Student: The target is a PRC-barrel domain-containing protein from Alphaproteobacteria: MDSIDSEGCDEDWDQDLADDLIGSSLLVGLTYVDPEGALLGRRQVFGIVETVDAEAGIVIRTGDGHAPFTVAPLLDAIEVGEPGLYQLADQDRVVENPDFTALFTVTRPRRN

The starting design is an 86-residue minibinder: QIVVLNDDSLAKMLARWFISQFKKSGEFRAIKVVTRRLKLEDDEEEVTIIIAYVDEDGNEEEIEWRFRRSRRRRRRRRRRRRRRRQ

This is the structural model for those sequences.
Amino acid sequence: MDSIDSEGCDEDWDQDLADDLIGSSLLVGLTYVDPEGALLGRRQVFGIVETVDAEAGIVIRTGDGHAPFTVAPLLDAIEVGEPGLYQLADQDRVVENPDFTALFTVTRPRRN
Amino acid sequence: QIVVLNDDSLAKMLARWFISQFKKSGEFRAIKVVTRRLKLEDDEEEVTIIIAYVDEDGNEEEIEWRFRRSRRRRRRRRRRRRRRRQ
């Protein structure tokens, strides 16, 4: 049985935002760079937030038959979505007015 | 450059999540996790979380997760929540 009280989080965990995210649409943008900052690639993921958990992360159901996508539980990176049309690079889809967005830059290990 | 260690909860959350995503291979260990905060203009800051780890080949590597956050927007959300409770 999972407990919502499992912790490790203090003032940095915004449970009110976590509650607002569940059932909302979330567009995640990931920019991958090498250690010198050169662009390696980008990924965009969009769907409905199913779970928000400090250990399991933010689980997003994309609705296209794929397994849910899980992203780091860094709620401080979540912003209210900017209005607009967003083209998903690996799908022939346009997303309009996501409820929330999250943007991360990830520096990958050199061997990749 | 200033390393801020009082932000351990963010580092712990990312490290736990990162390990859970890669520990299924059985070869991954986190060695050290460090958080840096860089103040930007307009009540924003850039947060960098650095995880040093040993990969499956035994090499020491680092991965960084970087994002921006608005301190003003976060304070506004907390104020609105308090008002609704009253």

Where do they meet?

Tutor: The binder's first helix sets W17 against target A56 and T70 to P73. Its third strand pairs with the target backbone at T105 and T107, placing binder W65 and F67 on a largely hydrophobic surface around target F104. Binder arginines form salt bridges with target D20, E55, D76 and E79. All structures and outcomes here are computed predictions, untested by experiment. Each trial mutates the working design, the best binder so far.

Student: Does D7N+W17I+R73V+R81N undermine what the starting design does well?

Tutor: Yes, it is predicted to. The smaller I17 keeps target T70 to A72 but loses A56 and P73. Replacing the arginines removes salt bridges to target E79 and D20, and the binder shifts. Either kind of loss could contribute.

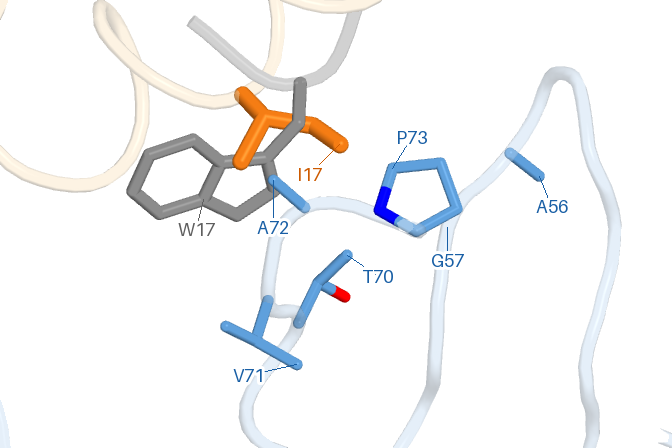
W17I beside target A56, G57 and T70 to P73, with the old side chain gray, the new one orange and target residues blue. Each close-up shows one of several predicted models, with close polar atoms joined by dashes; the text counts only contacts that most of the models share.

Student: Is binding preserved, improved or reduced following W17L+E61H+E62L+R85K?

Tutor: Reduced, in the prediction. The variant cannot be placed reliably, so its contacts are unknown. It gives up the broad ring at binder position 17 and the glutamate at 61 that pairs with target R111.

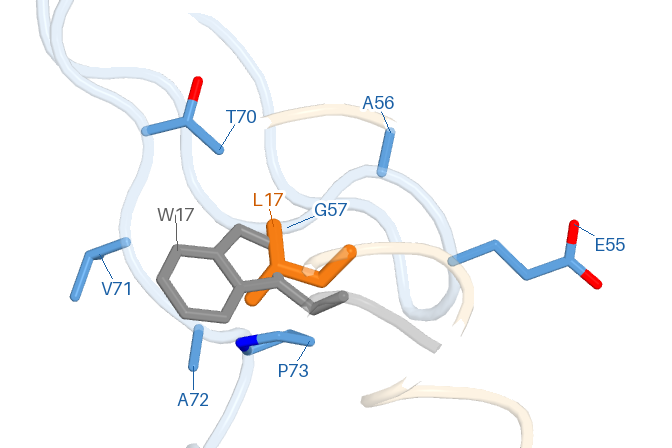
W17L near target E55 to G57 and T70 to P73.

Student: M13L+R16K+I63Q+R69A would impair recognition of the target. True?

Tutor: True, predicted recognition is severely impaired, and no clear arrangement emerges. All four original residues touch the target. Alanine cannot replace binder R69's salt bridge to target D76, although that is only one possible cause.

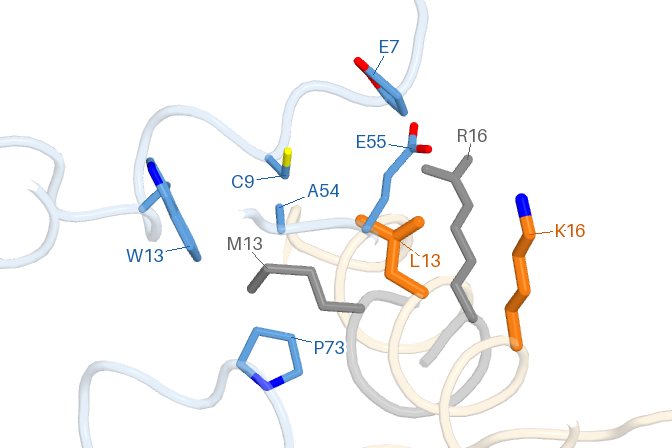
M13L+R16K near target W13, A54 and E55.

Student: Up, down or flat: binding after I49L+I63A+R73K+R81Q?

Tutor: Down, as modelled, with the binder's placement uncertain. The original isoleucines touch target L74 and V106, and the arginines pair with target E79 and D20. Altered hydrophobic fit and reduced positive charge may both matter.

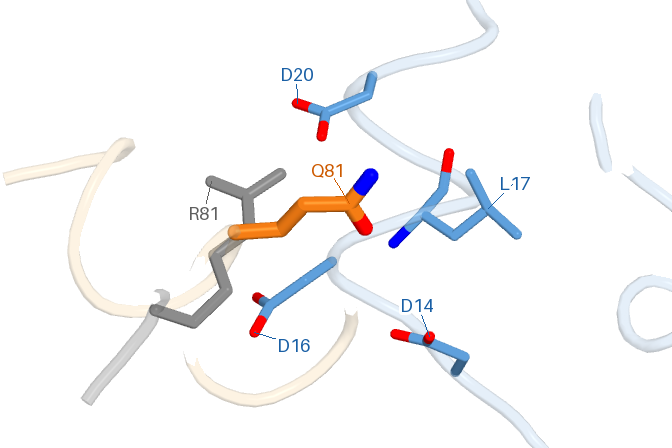
R81Q overlaid on the earlier pose, near target D14, D16, L17 and D20.

Student: Can I order W17F+E64T+R66Q+R76E without expecting to lose binding?

Tutor: Yes, predicted binding improves, and this becomes the working design. F17 keeps tryptophan's partners and adds target E55 and G57, suggesting that the smaller ring fits well. Binder T64 and Q66 retain the strand pairing, which uses backbone atoms, while E76 has no lasting contact. The gain belongs to the four mutations together.

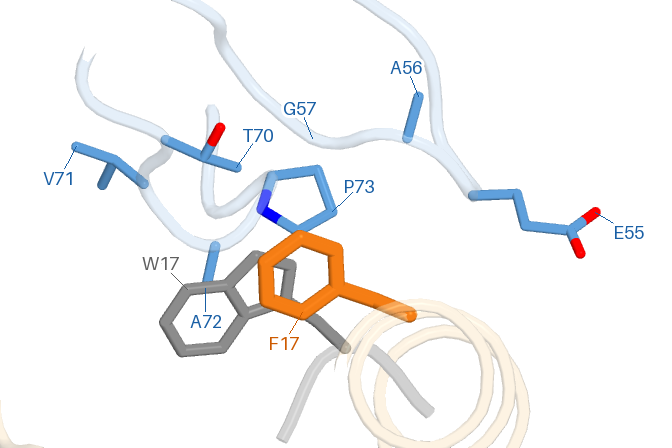
W17F beside target E55 to G57 and T70 to P73.

Student: Does D8N+R68D undermine the working design?

Tutor: Yes, the prediction is worse. Neither position holds the target before or after, so direct contacts do not explain it. Elsewhere, binder R78 loses a hydrogen bond to the backbone of target D10.

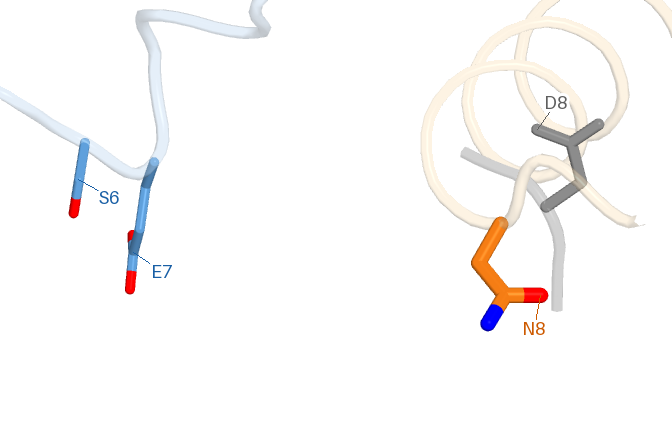
D8N near target S6 and E7.

Student: Does S9G+R16I+Q21D+R85L preserve, improve or reduce binding?

Tutor: It sharply reduces predicted binding, leaving no dependable placement. The original residues at most graze the target. Removing two positive charges and adding a negative one may suit this acidic target poorly.

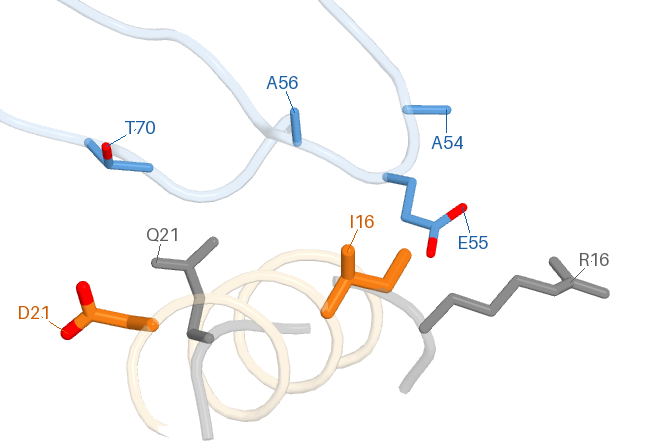
R16I+Q21D overlaid on the earlier pose, near target A54 to A56 and T70.

Student: K12L+N59Y+E62K+R68I would impair recognition. True?

Tutor: Not true; predicted recognition stays steady. Binder Y59 gains contact with target R111, while position 62 still only brushes the target and 12 and 68 stay clear. With no net gain, these mutations are left behind.

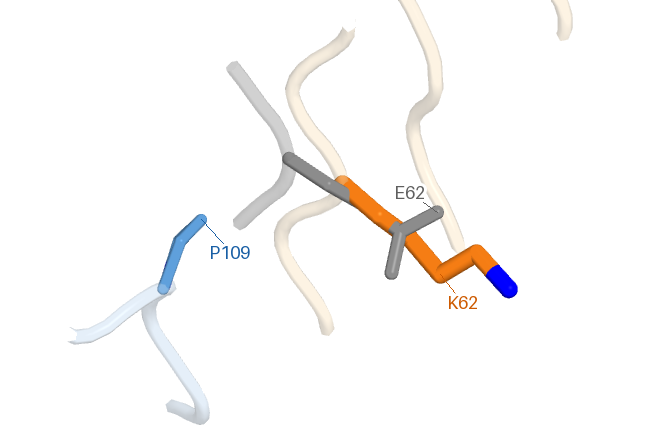
E62K near target P109.

Student: Is binding up, down or flat after L14F+I63Q+Q66H+R78A?

Tutor: Flat, by prediction, so the working design stays. F14 keeps target L74 and trades P73 for A72. H66 retains the backbone bond to target T105 and also leans against it, while A78 loses target D10. Gains and losses may cancel.

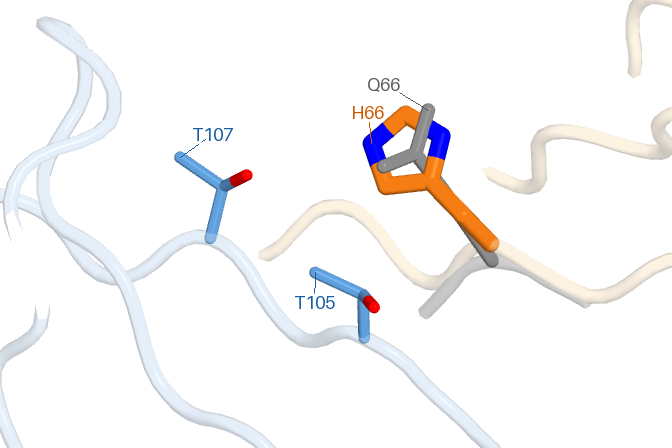
Q66H beside target T105 and T107.

Student: Could I choose L5V+I63E+R80Y+R81V without sacrificing binding?

Tutor: Yes, binding is expected to improve, and all four mutations carry forward. Binder R80 has no stable partner, whereas Y80 lies against target V80 and F100. V81 exchanges salt bridges with target D14 and D16 for close contact with D16, L17, D20 and F100. The second helix plausibly benefits from covering a hydrophobic patch among the acids. Binder positions 5 and 63 make little or no contact.

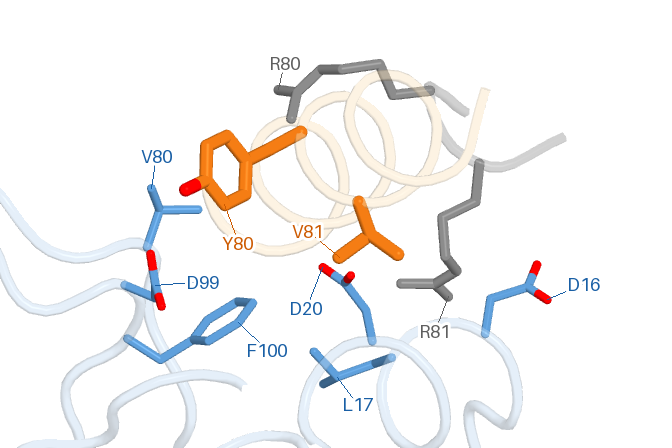
R80Y+R81V near target D16, L17, D20, V80 and F100.

Student: Does S9E+E63L+Y80F+V81L undermine that interface?

Tutor: Yes, according to the prediction. F80, lacking the hydroxyl, loses target F100, and the longer L81 loses target D16 and L17. Binder R77 also loses its bonds to target L75 and D76. Shape may matter here as well as hydrophobicity.

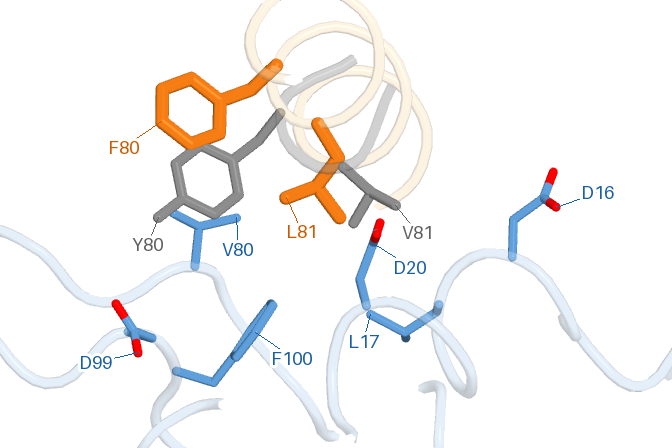
Y80F+V81L near target D16, L17, D20, V80 and F100.

Student: Following F17A+E62K, is binding preserved, improved or reduced?

Tutor: Reduced, as computed. Of the whole target patch under the ring, alanine reaches only P73. Binder position 62 remains peripheral, so the missing ring is the likelier cause, though the mutations are not separated.

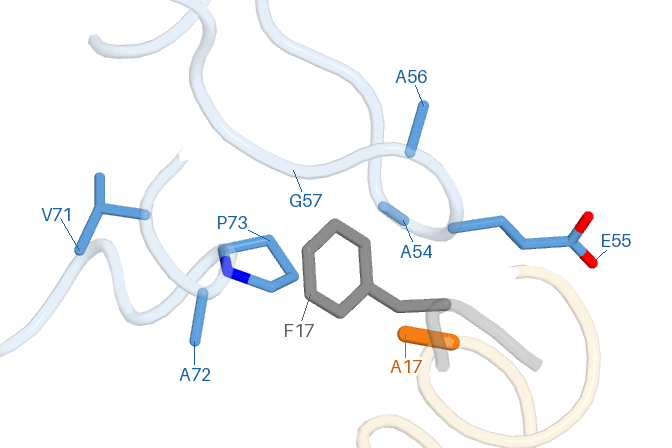
F17A beside target A54 to G57 and V71 to P73.

Student: Is it true that D8H+F17E+R69Y+R75Y would impair recognition?

Tutor: True, and the predicted loss is large. No trustworthy complex emerges. Glutamate would bring a charge to the mostly nonpolar patch under binder F17, and Y69 cannot keep the salt bridge to target D76.

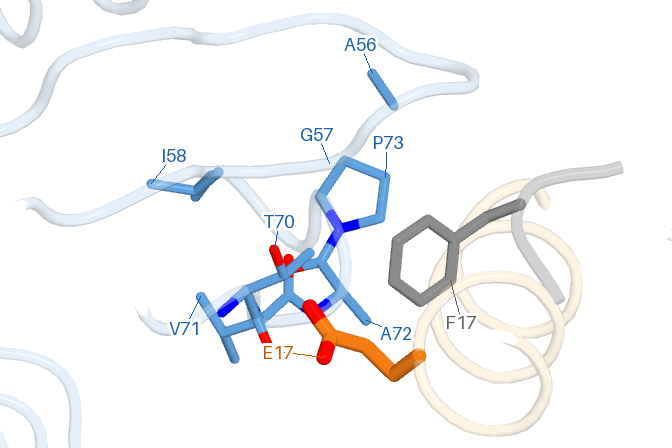
F17E overlaid on the earlier pose, near target A56 to I58 and T70 to P73.

Student: R16E+F17P+T64L+R68L: up, down or flat?

Tutor: Far down in predicted binding, with the placement unresolved. Proline removes the ring and could disrupt the binder's first helix, while E16 would put an acid near target E55.

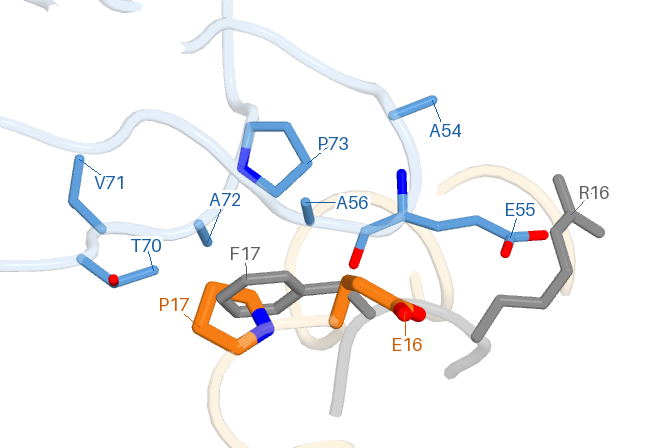
R16E+F17P overlaid on the earlier pose, near target A54 to A56 and T70 to P73.

Student: Can I order L14K+F67Y and expect to keep binding?

Tutor: Yes, modelled binding improves, making this the working design. K14 still touches target L74 and adds a salt bridge to D76. Y67 keeps the ring's contacts with target L74, D76, A77 and F104 and adds a hydrogen bond to D76. Both add a polar bond while keeping their hydrophobic partners, which may explain the joint gain.

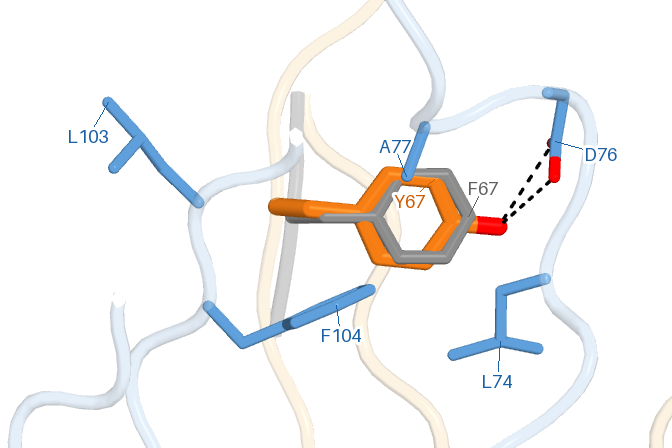
F67Y beside target L74, D76, A77 and F104.

Student: Does Y67M+R69Y+R73Y+R85W undermine what the working design does well?

Tutor: Yes, severely, in the prediction. M67 loses target F104 and the hydrogen bond to D76. The new tyrosines still touch target D76 and E79, but the salt bridges to those acids and E11 disappear, and the binder moves. Bulk seems a poor substitute for charge pairing here.

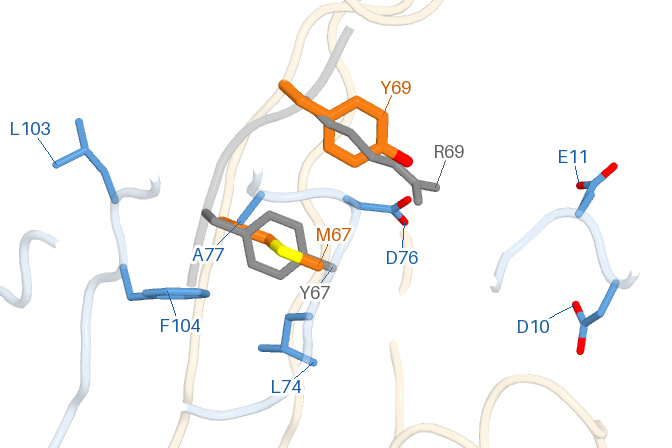
Y67M+R69Y near target E11, L74, D76 and F104.

Student: Is binding preserved, improved or reduced with Y53I+E63L+R68Y+R73V?

Tutor: Predicted binding is reduced. V73 still touches target E79 but cannot form a salt bridge. L63 only skims target V106, and binder positions 53 and 68 lose faint contacts. Several losses may add up.

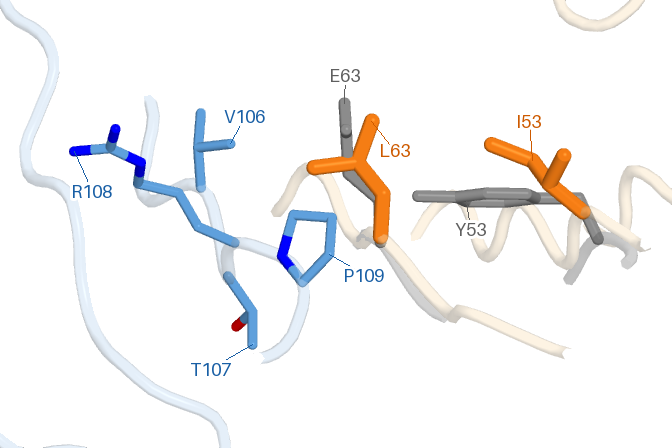
Y53I+E63L near target V106 to P109.

Student: E61F+R78Y would impair recognition. True?

Tutor: True, as modelled. F61 keeps target P109 but gives up the salt bridge to R111, suggesting that this spot prefers an acid. Y78 also removes a positive charge near target D14, so the blame may be shared.

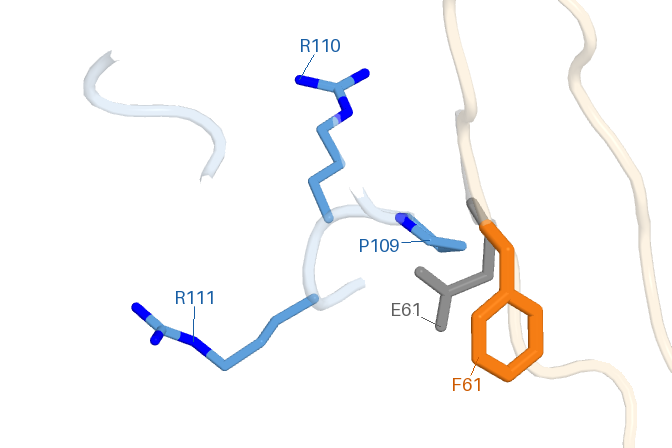
E61F beside target P109, R110 and R111.

Student: Up, down or flat after K12T+F17L+W65R+R75P?

Tutor: Steeply down, by prediction, without a reliable bound structure. Two central rings disappear, and R65 would bring a charge where tryptophan covers target L30, V71, A72, F104 and V106. Proline may also distort the binder's second helix.

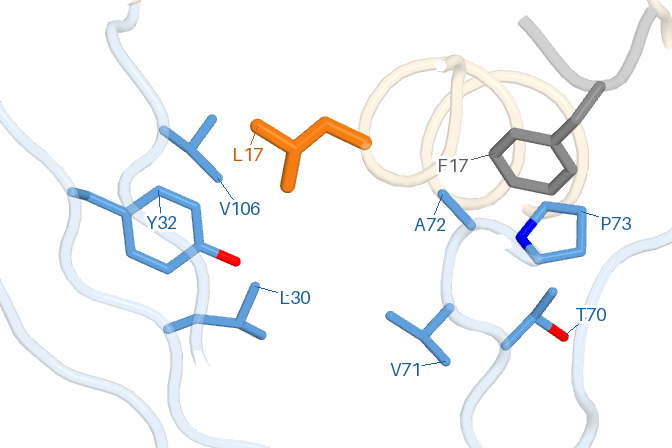
F17L overlaid on the earlier pose, near target L30, Y32, T70 to P73 and V106.

Student: Which design comes out best overall?

Tutor: The one combining W17F+E64T+R66Q+R76E, L5V+I63E+R80Y+R81V and L14K+F67Y. It has a confidently modelled interface and is predicted to be far better than the start: QIVVVNDDSLAKMKARFFISQFKKSGEFRAIKVVTRRLKLEDDEEEVTIIIAYVDEDGNEEEETWQYRRSRRRRRERRRYVRRRRQ

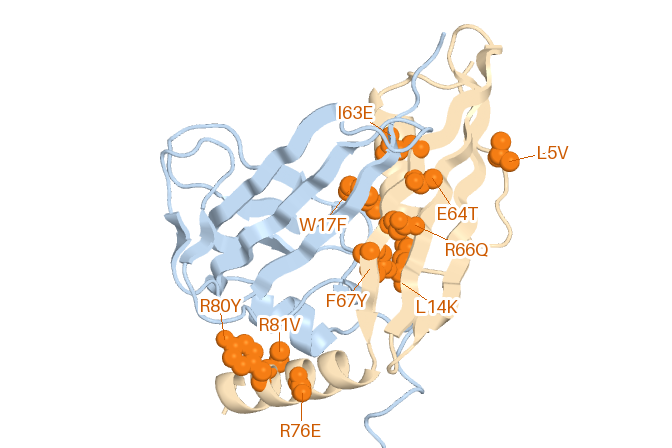
The final complex, with the target pale blue, the binder pale orange and side chains that differ from the start as orange spheres.

Student: What does this target want from a binder?

Tutor: The predictions favor an aromatic center: binder F17 against target A56, G57 and T70 to P73, W65 over target L30, F104 and V106, and Y67 reaching target F104 while hydrogen-bonding to D76. Alongside, binder positions 64 and 66 pair with the target strand through their backbones and tolerate some side-chain variety. On the second helix, tyrosine at 80 and a compact valine at 81 are favored for the patch around target L17, V80 and F100.

Around these patches, the predictions favor complementary charges: binder K14 and R69 at target D76, binder R73 at target E79, further arginines along the second helix facing the target's acids, and binder E61 at target R111. They argue against losing the central rings, putting charges in their place, introducing helix prolines, or trading the salt bridges at 61, 69 and 73 for uncharged contact. Because every trial combines mutations, these preferences for single positions remain inferences.